Client: A phenylalanine on one of the target's helices sits among leucines and valines from my 94-residue minibinder. The target is restriction endonuclease subunit S from Mesomycoplasma ovipneumoniae, possibly just one domain of it.

The target sequence is MYPVYSSQTENRGILGYYKEFLAENVITWTTAGVKAGVVNFRKEKFFATGSCGILTSKKYPENEFFAIAIGFQTKKNVTNGIILSLKIIDMAQIELKFTPDITEQQKISQLFETFDSLILAYEQKIAYFQKIKKTLLNEMFI

The starting binder is SDELEVLAAAAENSPALRSLLREVLFFLENGDPDAARTAVSRFARAALVGDDDDDDGDGLFRQLRAANGEPPDPNDPDARPRYYVLRLSDFDIQ

Co-folded model of the target and the binder:
């Protein structure tokens, strides 16, 4: 059984499961809805609905670095009609810089993931301090 | 934190990353993680993709690479480009 991707981001983007797959080791993007423009690199075998776009190439690498780079651009290109959307022609206009060194690509990806982790750790620390503040107020205020 | 130590080490060879890290820490200290995320996204877009209004994207990309062990040579006027430009129109898009 293989995961089915669409344009949702909940449950790691998994809409359901299916006995067949369409692709593996490719870049996907969410094409429509409030979560349009979310880009992932999908290592696993998966099935996709029409609300999950797929990028493949025989010439260029398909990896986490390119998914991250594309994802930073897609925010700018999501169109705001009756629903948010990001169509094939919007994706086709994206250019990105890359190093041919796969190891360097992975290190660049890790760097931005580390920024995201720092920000998340701060959010968690604030939630912890808010819990301590509530405890102190419930026991004794000064 | 482990994240801050990793980012500080990466920024030793990249003034642009050092500036980004300082901006992120400023927003986090002021309780605005969404602004911190926006700063990271703006930097990455300029460095990795390019912005129509930003001429400094190539310099940012070189500094990003320097942070990962491929330092730019700012004093070599004959230096070849150290990256390639890829257009997604060259991909099969479905």
């Amino acid at each position: 059984m293989y995961p089915v991707y669409s344009s949702q981001t909940e449950n790691r983007g998994i809409l359901g499961y299916y006995k067949e797959f369409l692709a593996e080791n490719v870049i996907t993007w969410t094409t429509a809805g409030v979560k349009a423009g979310v880009v992932n690199f999908r290592k696993e075998k998966f099935f996709a609905t029409g609300s999950c776009g797929i990028l493949t190439s025989k010439k260029y690498p398909e990896n986490e670095f390119f998914a991250i780079a594309i994802g930073f651009q897609t925010k700018k290109n999501v169109t705001n009609g009756i629903i948010l959307s990001l169509k094939i022609i919007d994706m086709a206009q994206i250019e990105l810089k890359f190093t041919p060194d796969i190891t360097e690509q992975q290190k660049i990806s890790q760097l931005f993931e580390t920024f995201d982790s720092l920000i998340l750790a701060y959010e968690q620390k604030i939630a912890y301090f808010q819990k301590i503040k509530k405890t102190l107020l419930n026991e004794m205020f000064i | 934190s482990d994240e801050l130590e990793v980012l500080a080490a990466a920024a030793e060879n990249s003034p642009a990353l050092r500036s980004l890290l300082r901006e992120v820490l400023f927003f986090l200290e002021n309780g605005d993680p969404d602004a911190a995320r926006t700063a990271v996204s703006r930097f990455a877009r300029a460095a990795l993709v390019g912005d129509d209004d930003d001429d400094d994207g190539d310099g940012l990309f070189r500094q990003l690479r320097a942070a990962n062990g491929e330092p730019p040579d700012p004093n070599d006027p004959d230096a070849r480009p150290r990256y390639y430009v890829l257009r997604l129109s060259d991909f099969d898009i479905q």

Consultant: That residue is the target's Phe115. Your first three helices cover the greasy surface around it, helix 3 continuing toward the target's Phe72 and Phe112. Your tail pairs backbone to backbone with the target's strands at Ile54 to Thr56 and around Leu96 and Phe98. Every structure and binding effect here is inferred by computation, and none is observed. Each variant is compared with the baseline, the best design so far.

Client: What happens with V24F and P33N?

Consultant: The variant comes out far behind in the prediction. In the baseline, Val24 on helix 2 rests against the target's Phe115, and Pro33 on helix 3 against its Glu123. No reliable pose emerges afterward. A ring may crowd the space valine fills, but the two swaps cannot be separated.

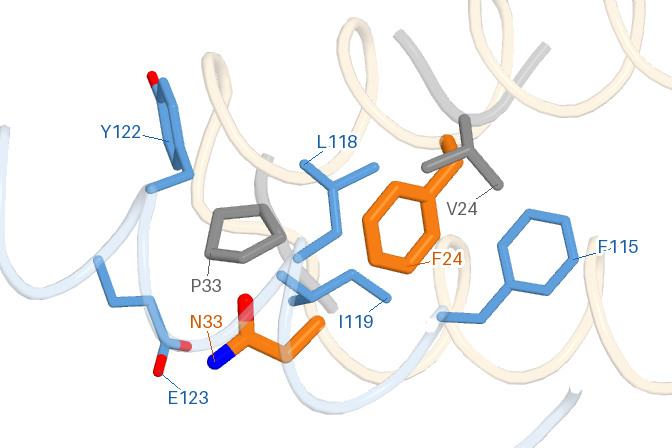
V24F and P33N laid onto the earlier pose near target Phe115 and Glu123, with old side chains gray, new ones orange and target residues blue. Only one of the repeated predictions is pictured each time, with dashes for its possible hydrogen bonds; some don't hold up in repeat predictions, and the text doesn't count them.

Client: And D92R?

Consultant: It is a much poorer predicted binder. Position 92, on the binder's second strand, keeps its backbone hydrogen bond to target Thr56. Farther off, binder Ser41 and Ala44 lose target Phe72, while binder Glu70 gains a salt bridge to target Lys107. Reversing the charge may be the trouble, though the local contacts don't show why.

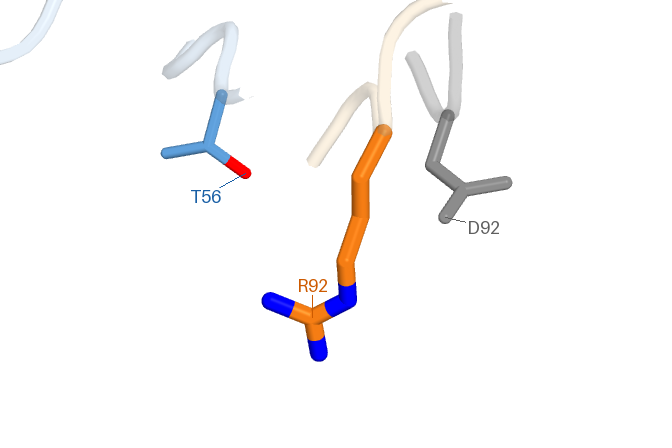
D92R beside target Thr56.

Client: How does P33K with Y83L fare?

Consultant: It ranks far lower. Lys33 adds a salt bridge to the target's Glu123, and Leu83, in a binder loop, touches the target's Lys97 as tyrosine does. However, binder Phe61 loses its hold on target Lys97 and Phe98. That may outweigh the new charge pair, though neither swap is tested alone.

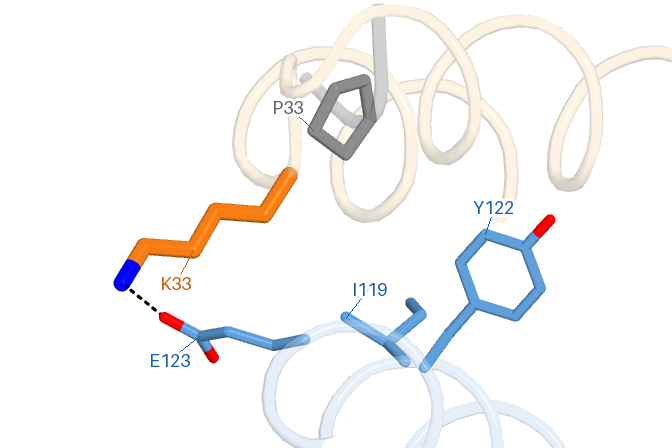
P33K with target Ile119, Tyr122 and Glu123.

Client: What about L88K?

Consultant: By the model, it is less likely to bind. Leu88, in the loop between the binder's strands, nestles against the target's Ile70, Met91 and Ile94, with a backbone hydrogen bond to Ile94. Lysine gives all that up and touches only target Ala92. A charged tip probably suits this oily recess badly.

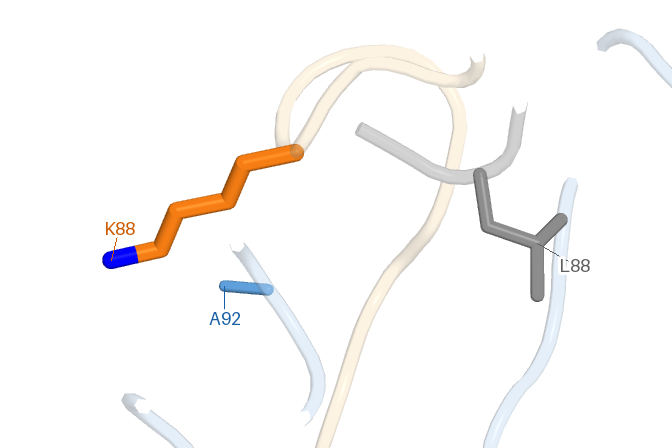
L88K near target Ala92, with the old binder laid onto the new pose.

Client: Suppose the swaps are L21I and F61E.

Consultant: Together they are predicted to be very damaging. On helix 2, Ile21 meets the target's Phe115 more fully than leucine does. On helix 4, Phe61 lies against the target's Lys97 and Phe98, whereas glutamate finds no lasting partner. Losing the ring is the likelier cause, but that is an inference.

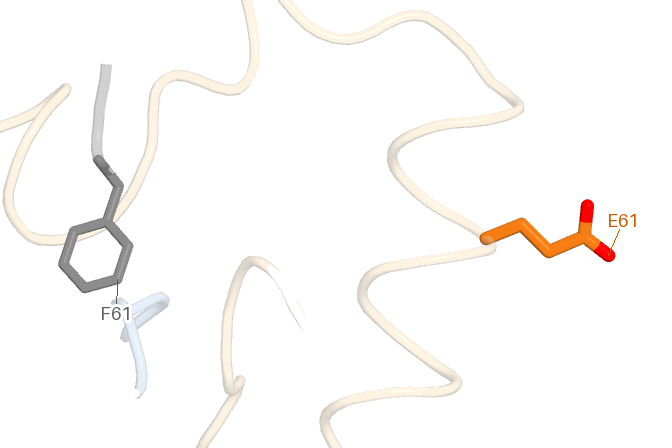
F61E, with the old binder laid onto the new pose and no target residue close enough to draw.

Client: Where do S1H and R65L land?

Consultant: They come out ahead in the prediction, and this variant becomes the baseline. Ser1, at the binder's tip, only grazes target Leu118, and histidine makes no stable contact. On helix 4, Arg65 trades its salt bridge with target Glu104 for leucine packing against the same residue. Binder Leu88 also gains target Leu55. Exposed salt bridges often contribute little, so leucine may be the better fit, but the credit belongs to the pair.

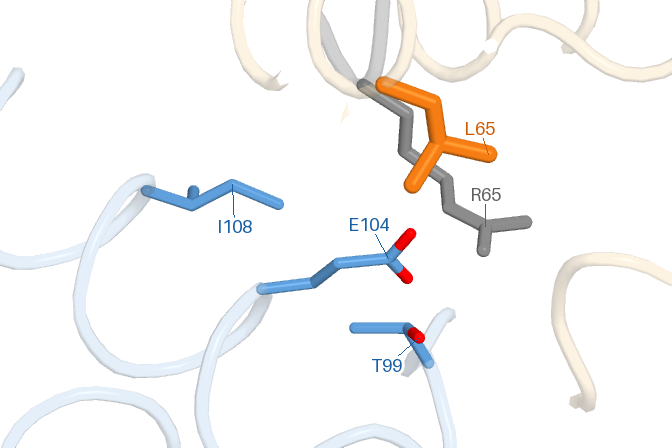
R65L with target Thr99, Glu104 and Ile108.

Client: What do P33Y and A44M do to that baseline?

Consultant: They make it a far poorer predicted binder. Tyr33 reaches the target's Tyr122 as well as Glu123, and Met44, on helix 3, keeps alanine's partners, the target's Phe72 and Phe112. But binder Phe43 loses Phe112, and binder Arg45 comes close to the target's like-charged Lys76. The added bulk may displace the helix.

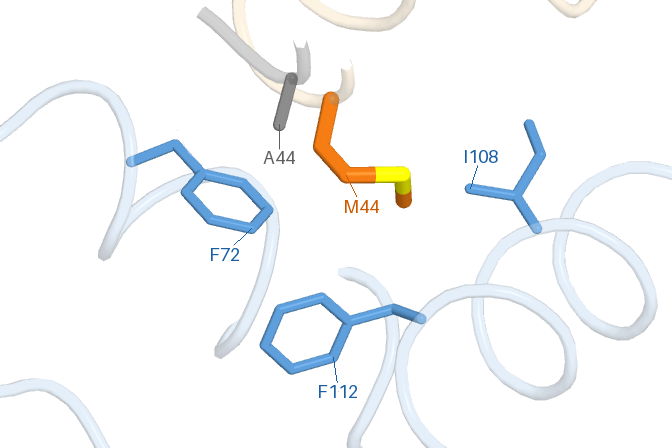
A44M with target Phe72, Ile108 and Phe112.

Client: How about S41L and F91M?

Consultant: That variant ranks much lower. Ser41 on helix 3 sits against the target's Phe72, which the larger leucine hardly reaches. In the tail loop, Met91 keeps target Leu55 and Ser57 and adds Thr56, but loses the phenylalanine's contact with Tyr60. Either a poorer helix fit or the missing ring could be responsible.

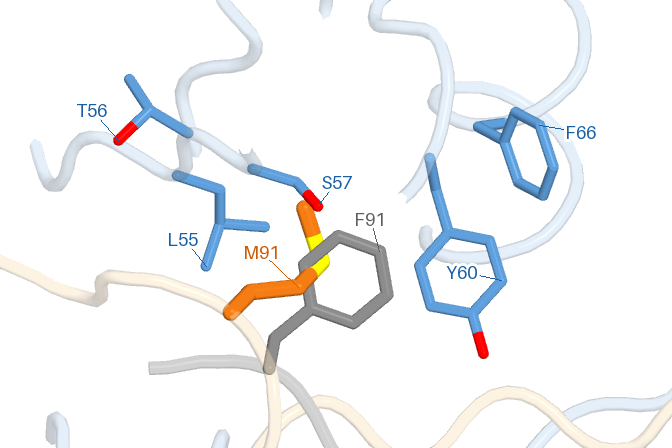
F91M with target Leu55, Thr56, Ser57, Tyr60 and Phe66.

Client: And L7M combined with D92T?

Consultant: The model finds it far less likely to bind. Baseline Leu7, on helix 1, lies against the target's Thr114, Phe115 and Leu118, while Asp92 pairs with its Thr56. The variant has no trustworthy pose, so I can't say which swap matters.

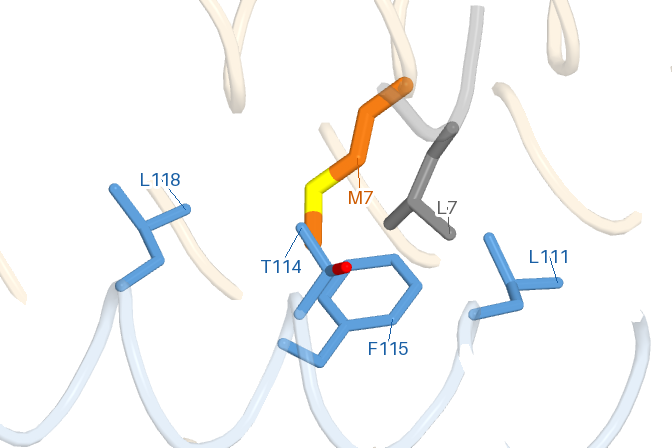
L7M with target Leu111, Thr114, Phe115 and Leu118.

Client: What does L48F do?

Consultant: It is predicted to be advantageous, and it joins S1H and R65L in the baseline. At the end of helix 3, phenylalanine keeps leucine's contacts with the target's Phe65, Ala69 and Phe112, and the backbone hydrogen bond to its Lys97. Elsewhere, binder Leu65 gains target Thr99 and binder Val49 loses target Gln73. Since position 48 keeps the same partners, the ring presumably fills this aromatic hollow more completely.

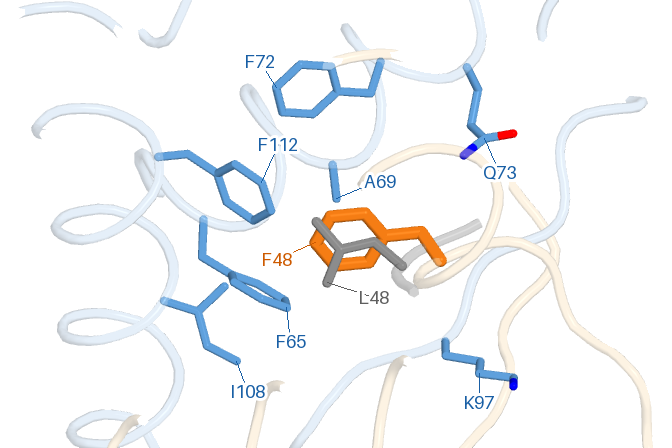
L48F among target Phe65, Ala69, Phe72, Lys97 and Phe112.

Client: What is the prediction for E3S and Y83Q?

Consultant: The pair comes out behind. Glu3 on helix 1 spans the target's Thr114, Ser117 and Leu118, while the shorter serine reaches only Leu118. Gln83 still touches target Lys97, though without a ring to lay along it. Both swaps reduce side-chain size, which may weaken the packing.

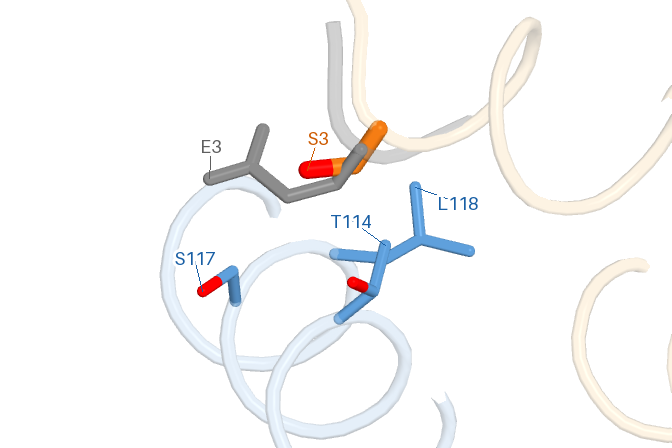
E3S with target Thr114, Ser117 and Leu118.

Client: And L20F?

Consultant: This swap is predicted to be severely damaging. Leu20 on helix 2 presses against the target's Phe115, and with phenylalanine the model cannot place the binder with confidence. The spot may have no room for a ring, or the binder's own helices may pack less well.

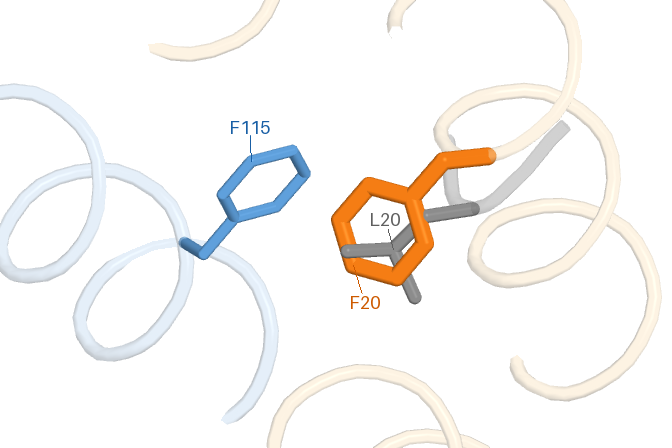
L20F next to target Phe115.

Client: How do Y84E and V85P compare?

Consultant: They rank lower than the baseline. On the binder's first strand, Glu84 keeps the backbone bond and packing with target Phe98 but loses tyrosine's contact with Pro100. Position 85 only brushes the target either way. Binder Asp90 also loses its hydrogen bond to target Tyr60. The missing ring may count, and proline, lacking a backbone NH, often disturbs strands.

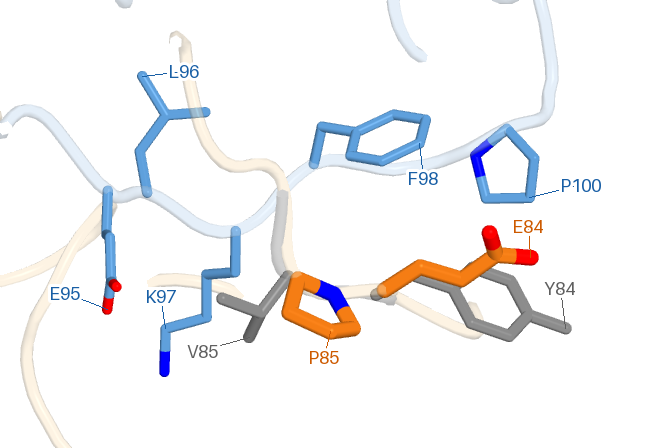
Y84E and V85P along target Glu95 to Phe98 and Pro100.

Client: What if V85P comes with F61E?

Consultant: That variant falls far behind in the prediction. Glu61 gives up the target's Lys97 and Phe98 and merely skims Thr99, while Pro85 stays marginal. On the same helix as position 61, binder Leu64 loses target Phe112 and Leu65 loses Thr99, suggesting that helix 4 loosens.

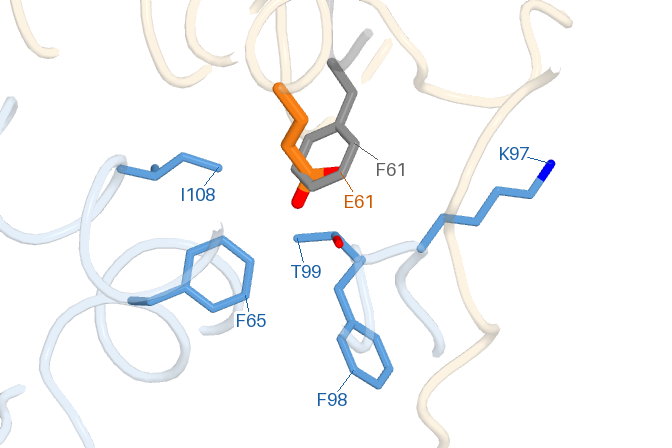
F61E with target Phe65, Lys97, Phe98, Thr99 and Ile108.

Client: What about L20E and L21H?

Consultant: The result is much less likely to bind, by the model. Of these helix 2 leucines, Leu20 leans on the target's Phe115 and Leu21 just grazes it. No dependable pose remains. Polar groups probably cost too much to bury here. Together with L20F, this suggests position 20 needs both the right size and a nonpolar character.

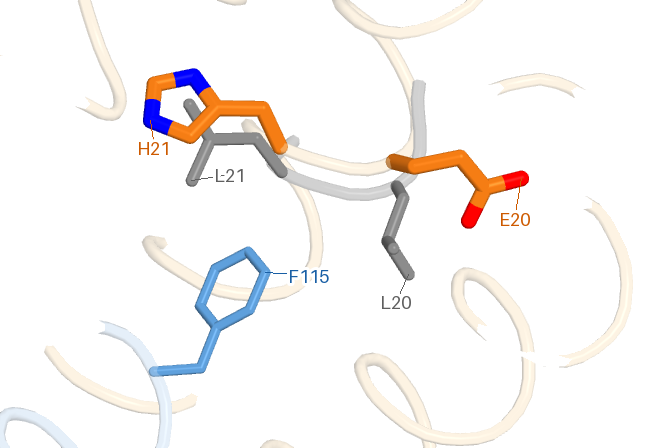
L20E and L21H near target Phe115.

Client: How does F91W do?

Consultant: It is predicted to be tolerated, ranking about level, so the baseline stays. Tryptophan keeps the target's Leu55, Ser57, Tyr60 and Phe66 and adds Ile27 and Thr56. Meanwhile, neighboring binder Asp90 loses its hydrogen bond and packing with Tyr60. There seems to be room for a larger ring, with gains and losses perhaps cancelling.

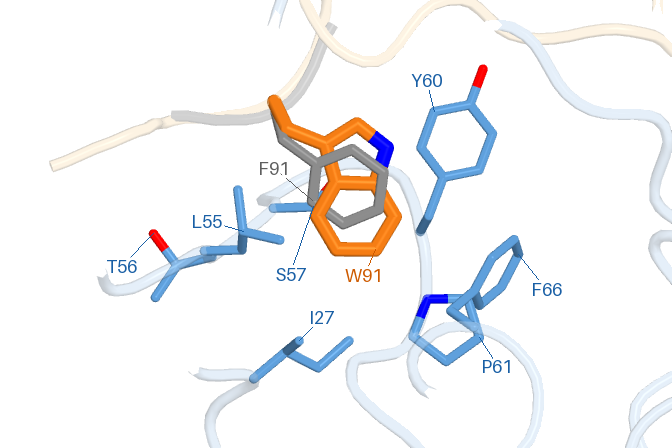
F91W among target Ile27, Leu55, Ser57, Tyr60 and Phe66.

Client: And G31W with F61E?

Consultant: It ranks far lower. Gly31, in a binder loop, scarcely meets target Ile126, whereas tryptophan lies against Ile126 and Phe129. Glu61 holds nothing steadily, and binder Phe48 loses target Phe112 and its backbone bond to Lys97. F61E never appears alone, but large predicted losses with different partner swaps point to the ring's importance.

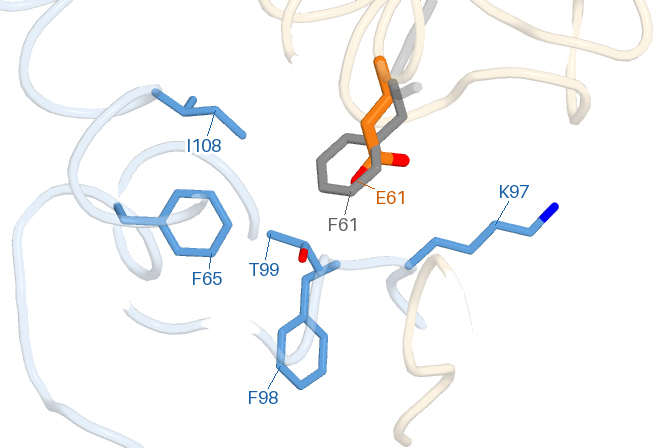
F61E near target Phe65, Lys97, Phe98, Thr99 and Ile108.

Client: What does D92L give?

Consultant: It gives a poorer predicted binder. The backbone bond to target Thr56 survives, and binder Phe91 even gains contact with that residue, so the contacts don't explain the drop. As with arginine, removing the negative charge may matter.

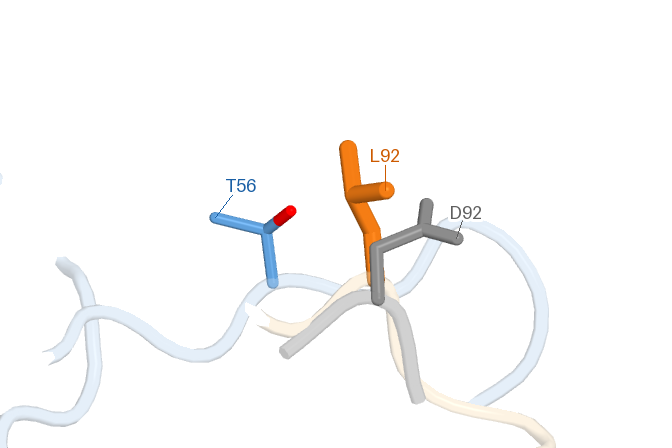
D92L beside target Thr56.

Client: And P33Q with D92E?

Consultant: The prediction is essentially unchanged, and the baseline stands. Gln33 keeps target Glu123 and adds Ile119, which binder Val24 loses. Binder Asp34 no longer sits close to the like-charged Glu123. Glu92 preserves both the bond to target Thr56 and the negative charge, consistent with a preference for an acid, although the swaps could offset each other.

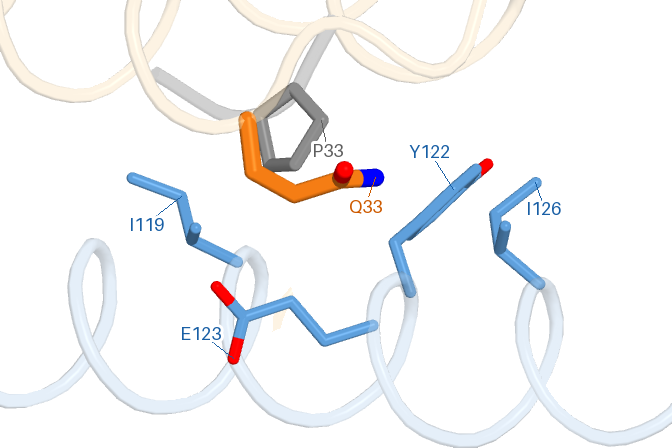
P33Q with target Ile119, Tyr122, Glu123 and Ile126.

Client: Which design is best overall?

Consultant: The one carrying S1H, L48F and R65L. It ranks higher than the start and has a confidently predicted interface.

Its sequence is HDELEVLAAAAENSPALRSLLREVLFFLENGDPDAARTAVSRFARAAFVGDDDDDDGDGLFRQLLAANGEPPDPNDPDARPRYYVLRLSDFDIQ

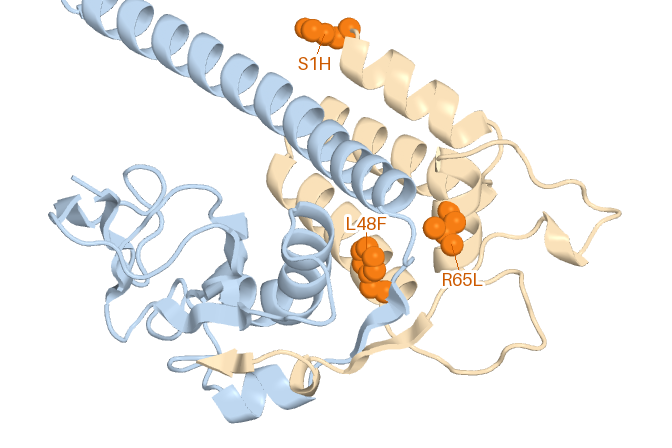
The final complex, with the target pale blue, the binder pale orange and side chains that differ from the start as orange spheres.

Client: So what does this target want from a binder?

Consultant: The predictions favor nonpolar side chains matched to the available space. Around the target's Phe115, that means aliphatic residues at binder positions 7, 20 and 24, with the clearest evidence for Leu20. Against its Phe72, small residues at 41 and 44 look safer, though those swaps come only in pairs. The hollow by its Phe65, Ala69 and Phe112 prefers phenylalanine to leucine at 48.

They also favor keeping Phe61 against the target's Lys97 and Phe98, and are compatible with leucine at 65. The binder's tail does best with its backbone pairing intact, Tyr84 by target Pro100, Leu88 in its oily recess, phenylalanine or tryptophan at 91, and probably an acid at 92.

The predictions argue against charges at binder positions 20, 61 and 88, extra bulk beside the target's Phe115 and, less certainly, proline in the first strand. An added salt bridge or a wider spread of contacts does not by itself make a better predicted binder.